Side-chain replacements in a minibinder against bacterial ferredoxin

Our target was a bacterial ferredoxin, or possibly one domain of it: MRITDFLVMDGEGDQIPADPHGNHVAFNCFECGYPVVAGSLEKERGSDEDCPAACRGCGAEYFVDLRLGSKKMYIHLL

The starting design was a minibinder of 94 residues: MREEVERAVEGVVERMGPDARRAFESFFDAIVDYYEPRELSEEDYRSLVDSMRSFIRYFAQHPGITFSAEERELIIRGVRVMLDAIMEYQRRHQ

Backbone model:
Amino acid sequence: MRITDFLVMDGEGDQIPADPHGNHVAFNCFECGYPVVAGSLEKERGSDEDCPAACRGCGAEYFVDLRLGSKKMYIHLL
Amino acid sequence: MREEVERAVEGVVERMGPDARRAFESFFDAIVDYYEPRELSEEDYRSLVDSMRSFIRYFAQHPGITFSAEERELIIRGVRVMLDAIMEYQRRHQ
């Protein structure tokens, strides 16, 4: 799913610094600040634990929850 | 597929310093996970190279990460090798 122009929020709905580009997004780990890259899954609402993204700095895991109608994504710490 | 792609990029990864390797491994995971259930098209290939250049810049903003120009190109070379390996794997398994 192409997400380049999506707004990027954390799990509480606050906008965060991020780089959504193509089918992926780069953002900073909520736990340690190290950059994380995650892919966008599109077939259903949001991604699920099948494709979590992991922080290489501390191991925290994330998934991307897409809202296609509003062009927003929510990044959830698992 | 992951194992075959890992073998394909081994030589390039060996030449990377720690920061470059961590960045590349993040790209590797994201790309392989995304394209394991999905066909990688030539359009996707070009778009992914562009995206990974953008993400290299994003990683370089982290205070603990420094990429030389040579390392940035080495990471991109690794991405191209990875994508070539994925496309070849998918062609053979159709």

The site lay across the target's strands and neighboring loops. Ala26, Pro35 and Val37 offered a nonpolar surface, accompanied by polar Asp19, His21, His24 and Arg56, and the binder faced it with its second and third helices. Every structure and every effect on binding here came from computation rather than measurement.

We began with Tyr34→Leu, in the binder's second helix, where tyrosine hydrogen-bonded to the backbone of target Met1. The variant scored far below the starting design. It had no reliable bound structure, so we can only infer that leucine, shorter and without a hydroxyl, could not bridge the same gap.

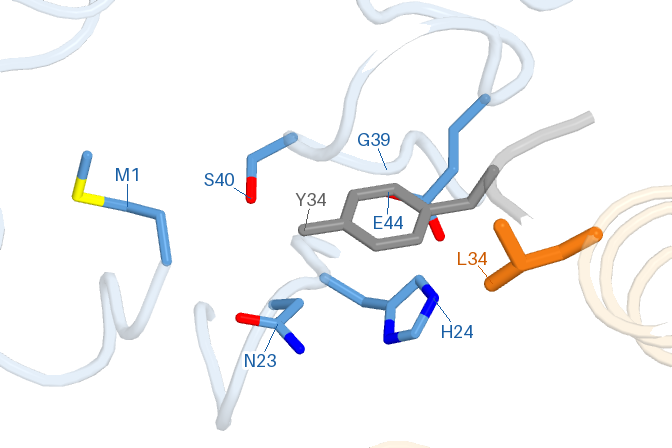
Tyr34→Leu near target Met1, Asn23 and His24, with the old side chain gray, the new one orange and target residues blue. Throughout, dashed lines are the polar contacts of just the one model drawn; the text counts only contacts that most of the models share.

The next variant paired Ser51→Lys in the third helix with His62→Tyr in a loop. Serine hydrogen-bonded to the backbone and side chain of target His21, while histidine grazed target Gly33. Predicted binding was weaker. Yet lysine formed a salt bridge with target Asp19 and hydrogen bonds to the target backbone, and tyrosine rested against Gly33. These contacts did not explain the decline.

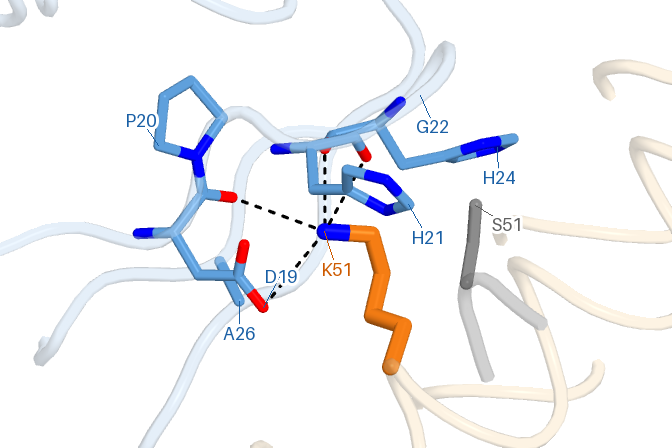
Ser51→Lys beside target Asp19, His21 and His24.

Back on the starting design, Ser26→Asp came with Phe55→Asn. Serine only brushed target Val37, whereas phenylalanine, in the third helix, lay against target Asp19, His21, His24, Val25, Ala26 and Val37. The pair scored far below the start and could not be placed convincingly. Losing the broad ring was a plausible cause, though the new charge may have contributed.

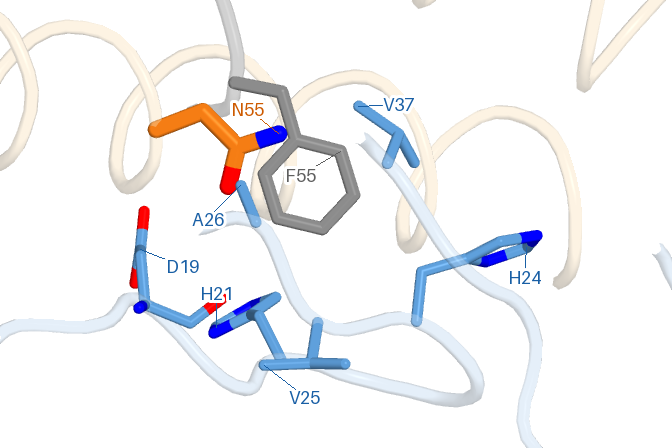
Phe55→Asn among target His21, His24, Ala26 and Val37.

Tyr34→Thr with Phe55→Tyr altered both the hydrogen bond to target Met1 and the ring over target Ala26 and Val37. Binding was predicted to be much weaker, and the arrangement was uncertain. Either the shortened side chain or the extra hydroxyl on the ring could have been responsible.

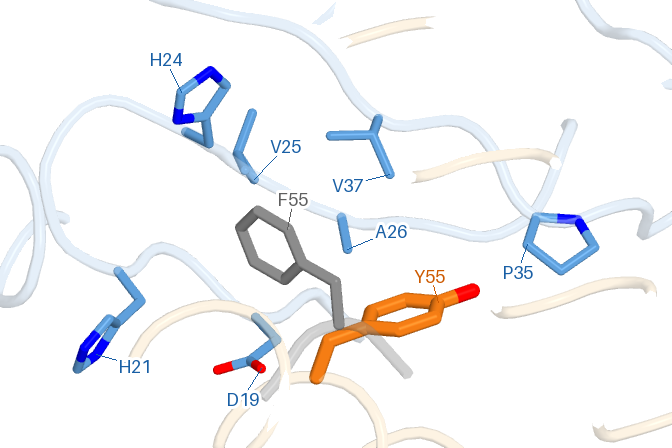
Phe55→Tyr with target Asp19, His24, Ala26 and Val37.

Then came Ser51→Asn alone, at the serine bonded to target His21. It scored far below the starting design. Asparagine still touched His21 but made neither hydrogen bond, while binder His62 gained one to the backbone of target Gly33. Perhaps the longer, neutral amide gave up serine's geometry without offering enough in return.

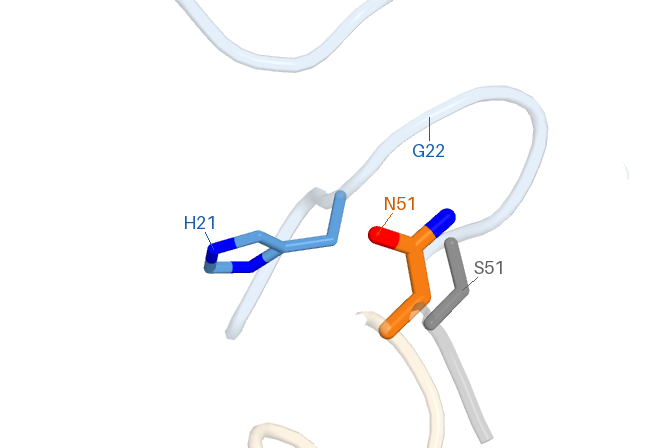
Ser51→Asn next to target His21 and Gly22.

Tyr58→Ala concerned another ring on the third helix. This tyrosine covered target Ala18, Asp19, Ala26 and Phe27, and hydrogen-bonded to Asn28 and the backbone of Pro17. Predicted binding became far weaker. No dependable complex emerged, presumably because a methyl group could not fill the ring's place.

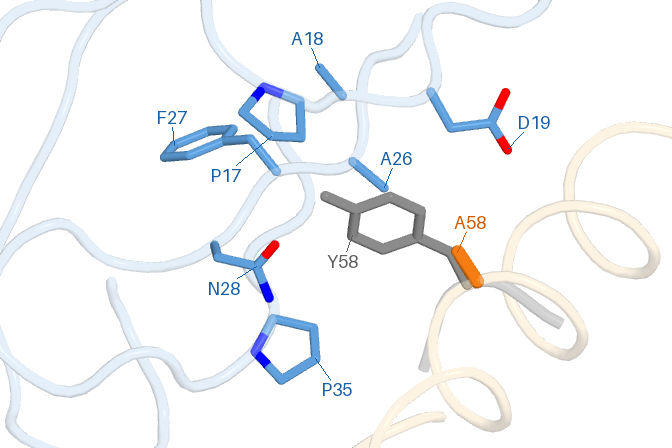
Tyr58→Ala, overlaid on the earlier design's pose, near target Pro17, Ala26, Phe27 and Asn28.

Next door, Phe59→Glu replaced a ring resting on target Pro35 and Val37. This variant scored far below the start, with its position unresolved. A carboxylate would probably lose water against those nonpolar residues without finding a partner.

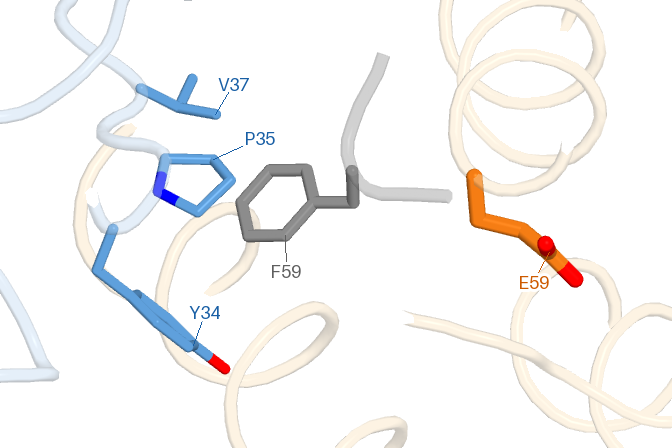
Phe59→Glu, superimposed on the earlier design's pose, by target Tyr34, Pro35 and Val37.

Tyr34→Met was combined with Arg38→Tyr. The old tyrosine reached target Met1, and the loop arginine just skimmed target Leu41. The outcome was much weaker predicted binding, with no trustworthy contacts to inspect. Methionine could not donate tyrosine's hydrogen bond, although the loop replacement may also have mattered.

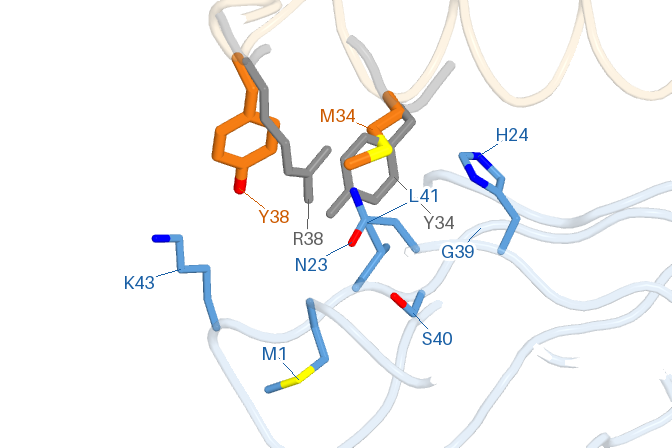
Tyr34→Met and Arg38→Tyr, laid onto the earlier design's pose, near target Met1, His24 and Leu41.

Phe55→Tyr was then tried by itself, at the ring lying over target Val25, Ala26 and Val37. It scored far below the starting design and yielded no convincing complex. One hydroxyl was enough, suggesting that this spot lacked either the room or a suitable polar partner for it.

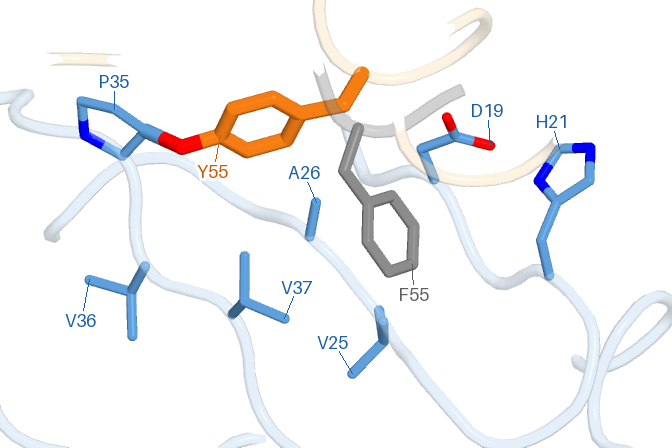
Phe55→Tyr alongside target Val25, Ala26 and Val37.

In the second helix, Ala30→Thr changed a small residue sitting against target Val37. Predicted binding was far weaker, and the binder's placement was doubtful. Threonine may have crowded a close approach to the target, and its branched side chain also tends to suit helices less well.

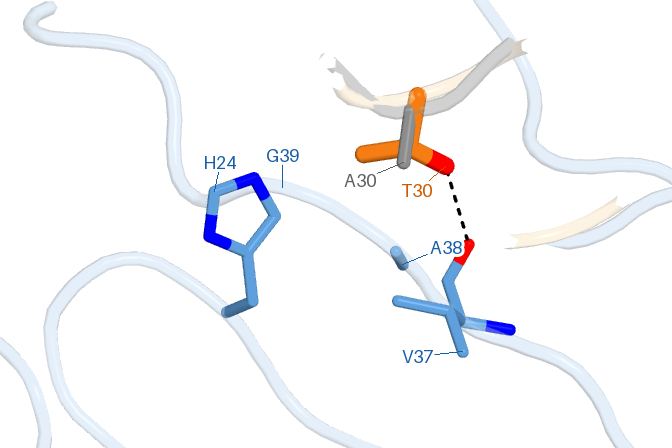
Ala30→Thr facing target His24, Val37 and Gly39.

Tyr34→His and Ser51→Asp together replaced the hydrogen-bonding partners of target Met1 and His21. The variant scored far below the start. The new histidine lay against target Leu41 and Glu44 instead of bonding to Met1, and aspartate touched His21 without hydrogen bonds. The pairing left each replacement's share unknown.

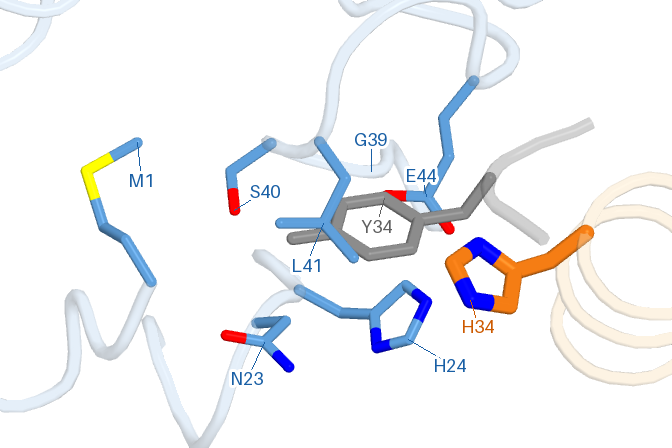
Tyr34→His with target Met1, Leu41 and Glu44.

Within the third helix, Ser47→Asp accompanied Phe59→His. Serine made only glancing contact with target Arg2, while phenylalanine covered target Pro35 and Val37. Much weaker binding was predicted, with no settled arrangement. Histidine was perhaps too polar for that patch, but aspartate's effect was not separated out.

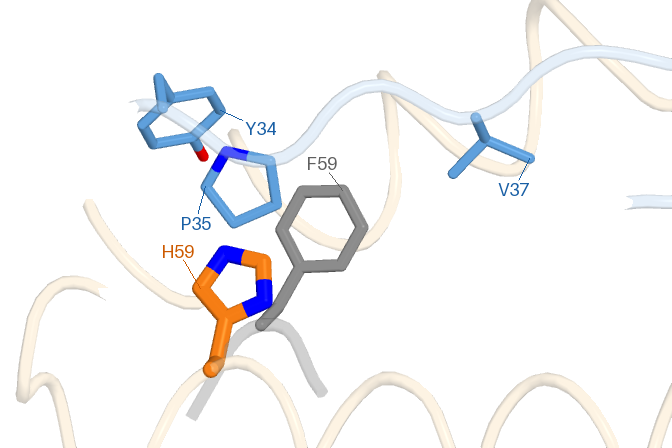
Phe59→His beside target Tyr34, Pro35 and Val37.

Another pair, Ser47→Tyr and Phe55→Tyr, changed that same serine near target Arg2 and the ring against target Ala26 and Val37. It scored far below the start and gave no reliable structure. Since Phe55→Tyr had done likewise alone, we learned little about position 47.

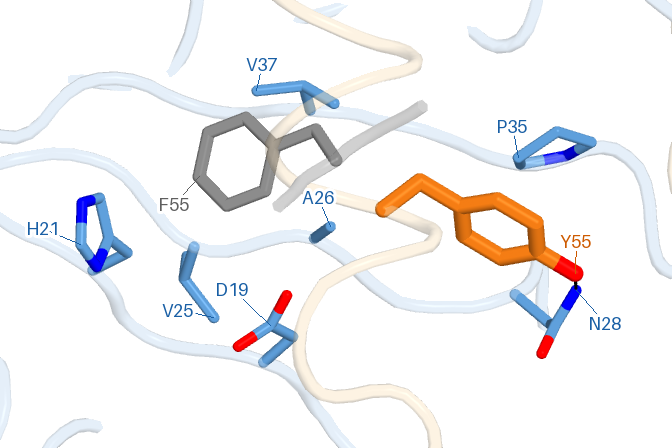
Phe55→Tyr amid target Asp19, His21, Ala26 and Val37.

Phe59→Val exchanged the ring on target Pro35 and Val37 for another nonpolar side chain. Predicted binding was far weaker, leaving the start as the best design so far. The complex was uncertain, but being hydrophobic appeared insufficient here, and the ring's reach probably mattered too.

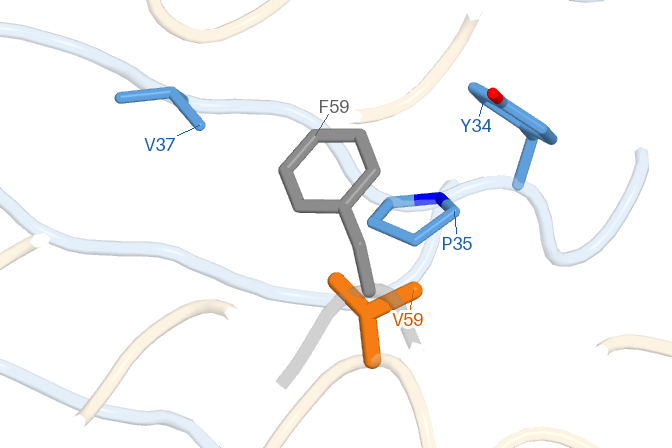
Phe59→Val opposite target Tyr34, Pro35 and Val37.

Ser51→Asp was next paired with Tyr58→Phe. Serine hydrogen-bonded to target His21, and tyrosine to target Pro17 and Asn28, with its ring over Ala26 and Phe27. The variant scored far above the start and became the best design so far, carrying both replacements forward.

Those hydrogen bonds disappeared, but aspartate stayed against His21, and phenylalanine kept the ring's packing and extended it to Pro17. Binder Ser26 also gained contact with target Pro35, and binder Phe59 with target Phe27. Removing the hydroxyl may have let the rings settle more snugly, and a carboxylate may have suited His21 better than asparagine's amide had. Neither replacement was tested alone, so the credit belonged to the pair.

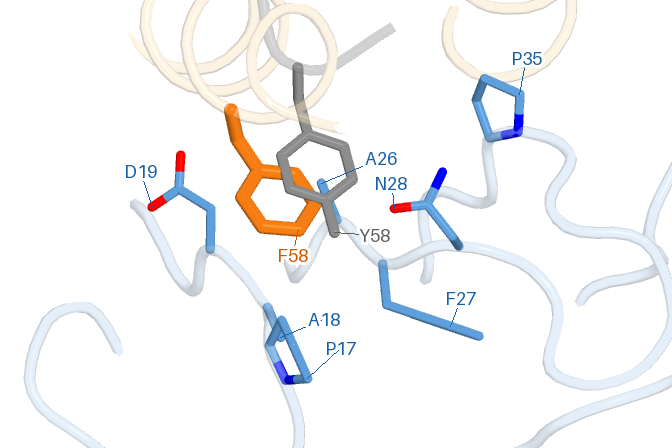
Tyr58→Phe among target Pro17, Ala18, Ala26 and Phe27.

On this new background, Ala23→Leu enlarged a second-helix residue that lightly touched target Pro35. It scored below the best design so far and was dropped. Leucine still only grazed Pro35. Some contacts appeared elsewhere, but binder Phe55, Phe58 and Phe59 lost their packing against target Val25, Phe27 and Val37, respectively. The extra bulk may have shifted how the binder sat.

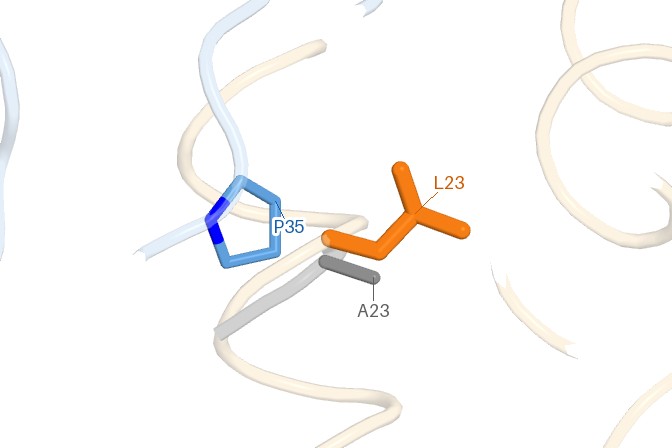
Ala23→Leu near target Pro35.

Arg53→Glu reversed the charge of a third-helix residue that had no lasting contact with the target. Predicted binding was stronger than for the best design so far, and the replacement was kept. Glutamate made no lasting contact either. Elsewhere, binder Arg22 met target Arg56, binder Asp33 met target Cys51, and the backbone of binder Ala30 hydrogen-bonded to target His24. Binder Arg2 no longer sat near the like charge of target Arg56, though some packing against target Pro35 was lost. The benefit was presumably indirect, through overall charge or a small repositioning.

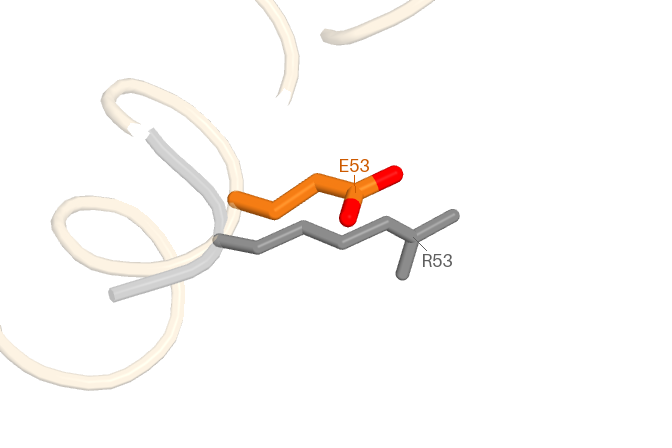
Arg53→Glu, with no target residue close enough to be drawn.

The overall best design thus carried Ser51→Asp, Arg53→Glu and Tyr58→Phe. It scored far above the start, and its interface was predicted with confidence.

Its sequence was: MREEVERAVEGVVERMGPDARRAFESFFDAIVDYYEPRELSEEDYRSLVDDMESFIRFFAQHPGITFSAEERELIIRGVRVMLDAIMEYQRRHQ

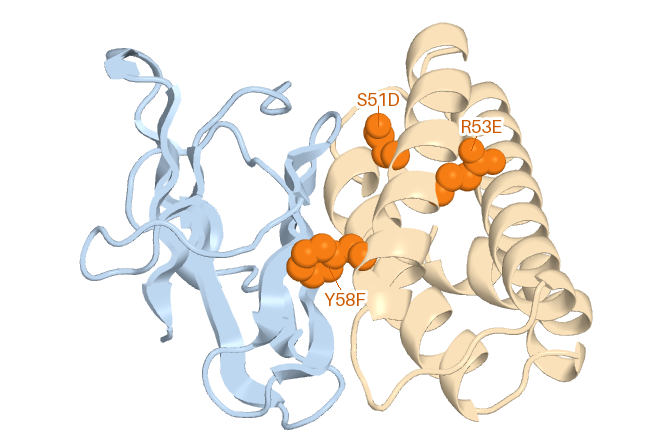
The whole final complex, with the target pale blue, the binder pale orange and the side chains that differ from the start as orange spheres.

So what did this target want from a binder? The predictions favored phenylalanines at binder positions 55, 58 and 59, spread over the target surface around Ala26, Phe27, Pro35 and Val37. They disfavored an added hydroxyl at 55, loss of the ring at 58, and a charged or shorter side chain at 59. On the second helix, they favored small alanines at 23 and 30 and tyrosine at 34, reaching the backbone of target Met1. Binder Glu25 and Asp29 formed salt bridges with target Arg56, although neither was varied.

Among the polar positions, the predictions favored aspartate at 51 facing target His21, at least together with Phe58, and disfavored asparagine there. They also preferred glutamate to arginine at 53, outside the contact surface. Above all, they favored keeping the aromatic patch closely fitted, while extra contacts elsewhere were no guarantee of stronger predicted binding.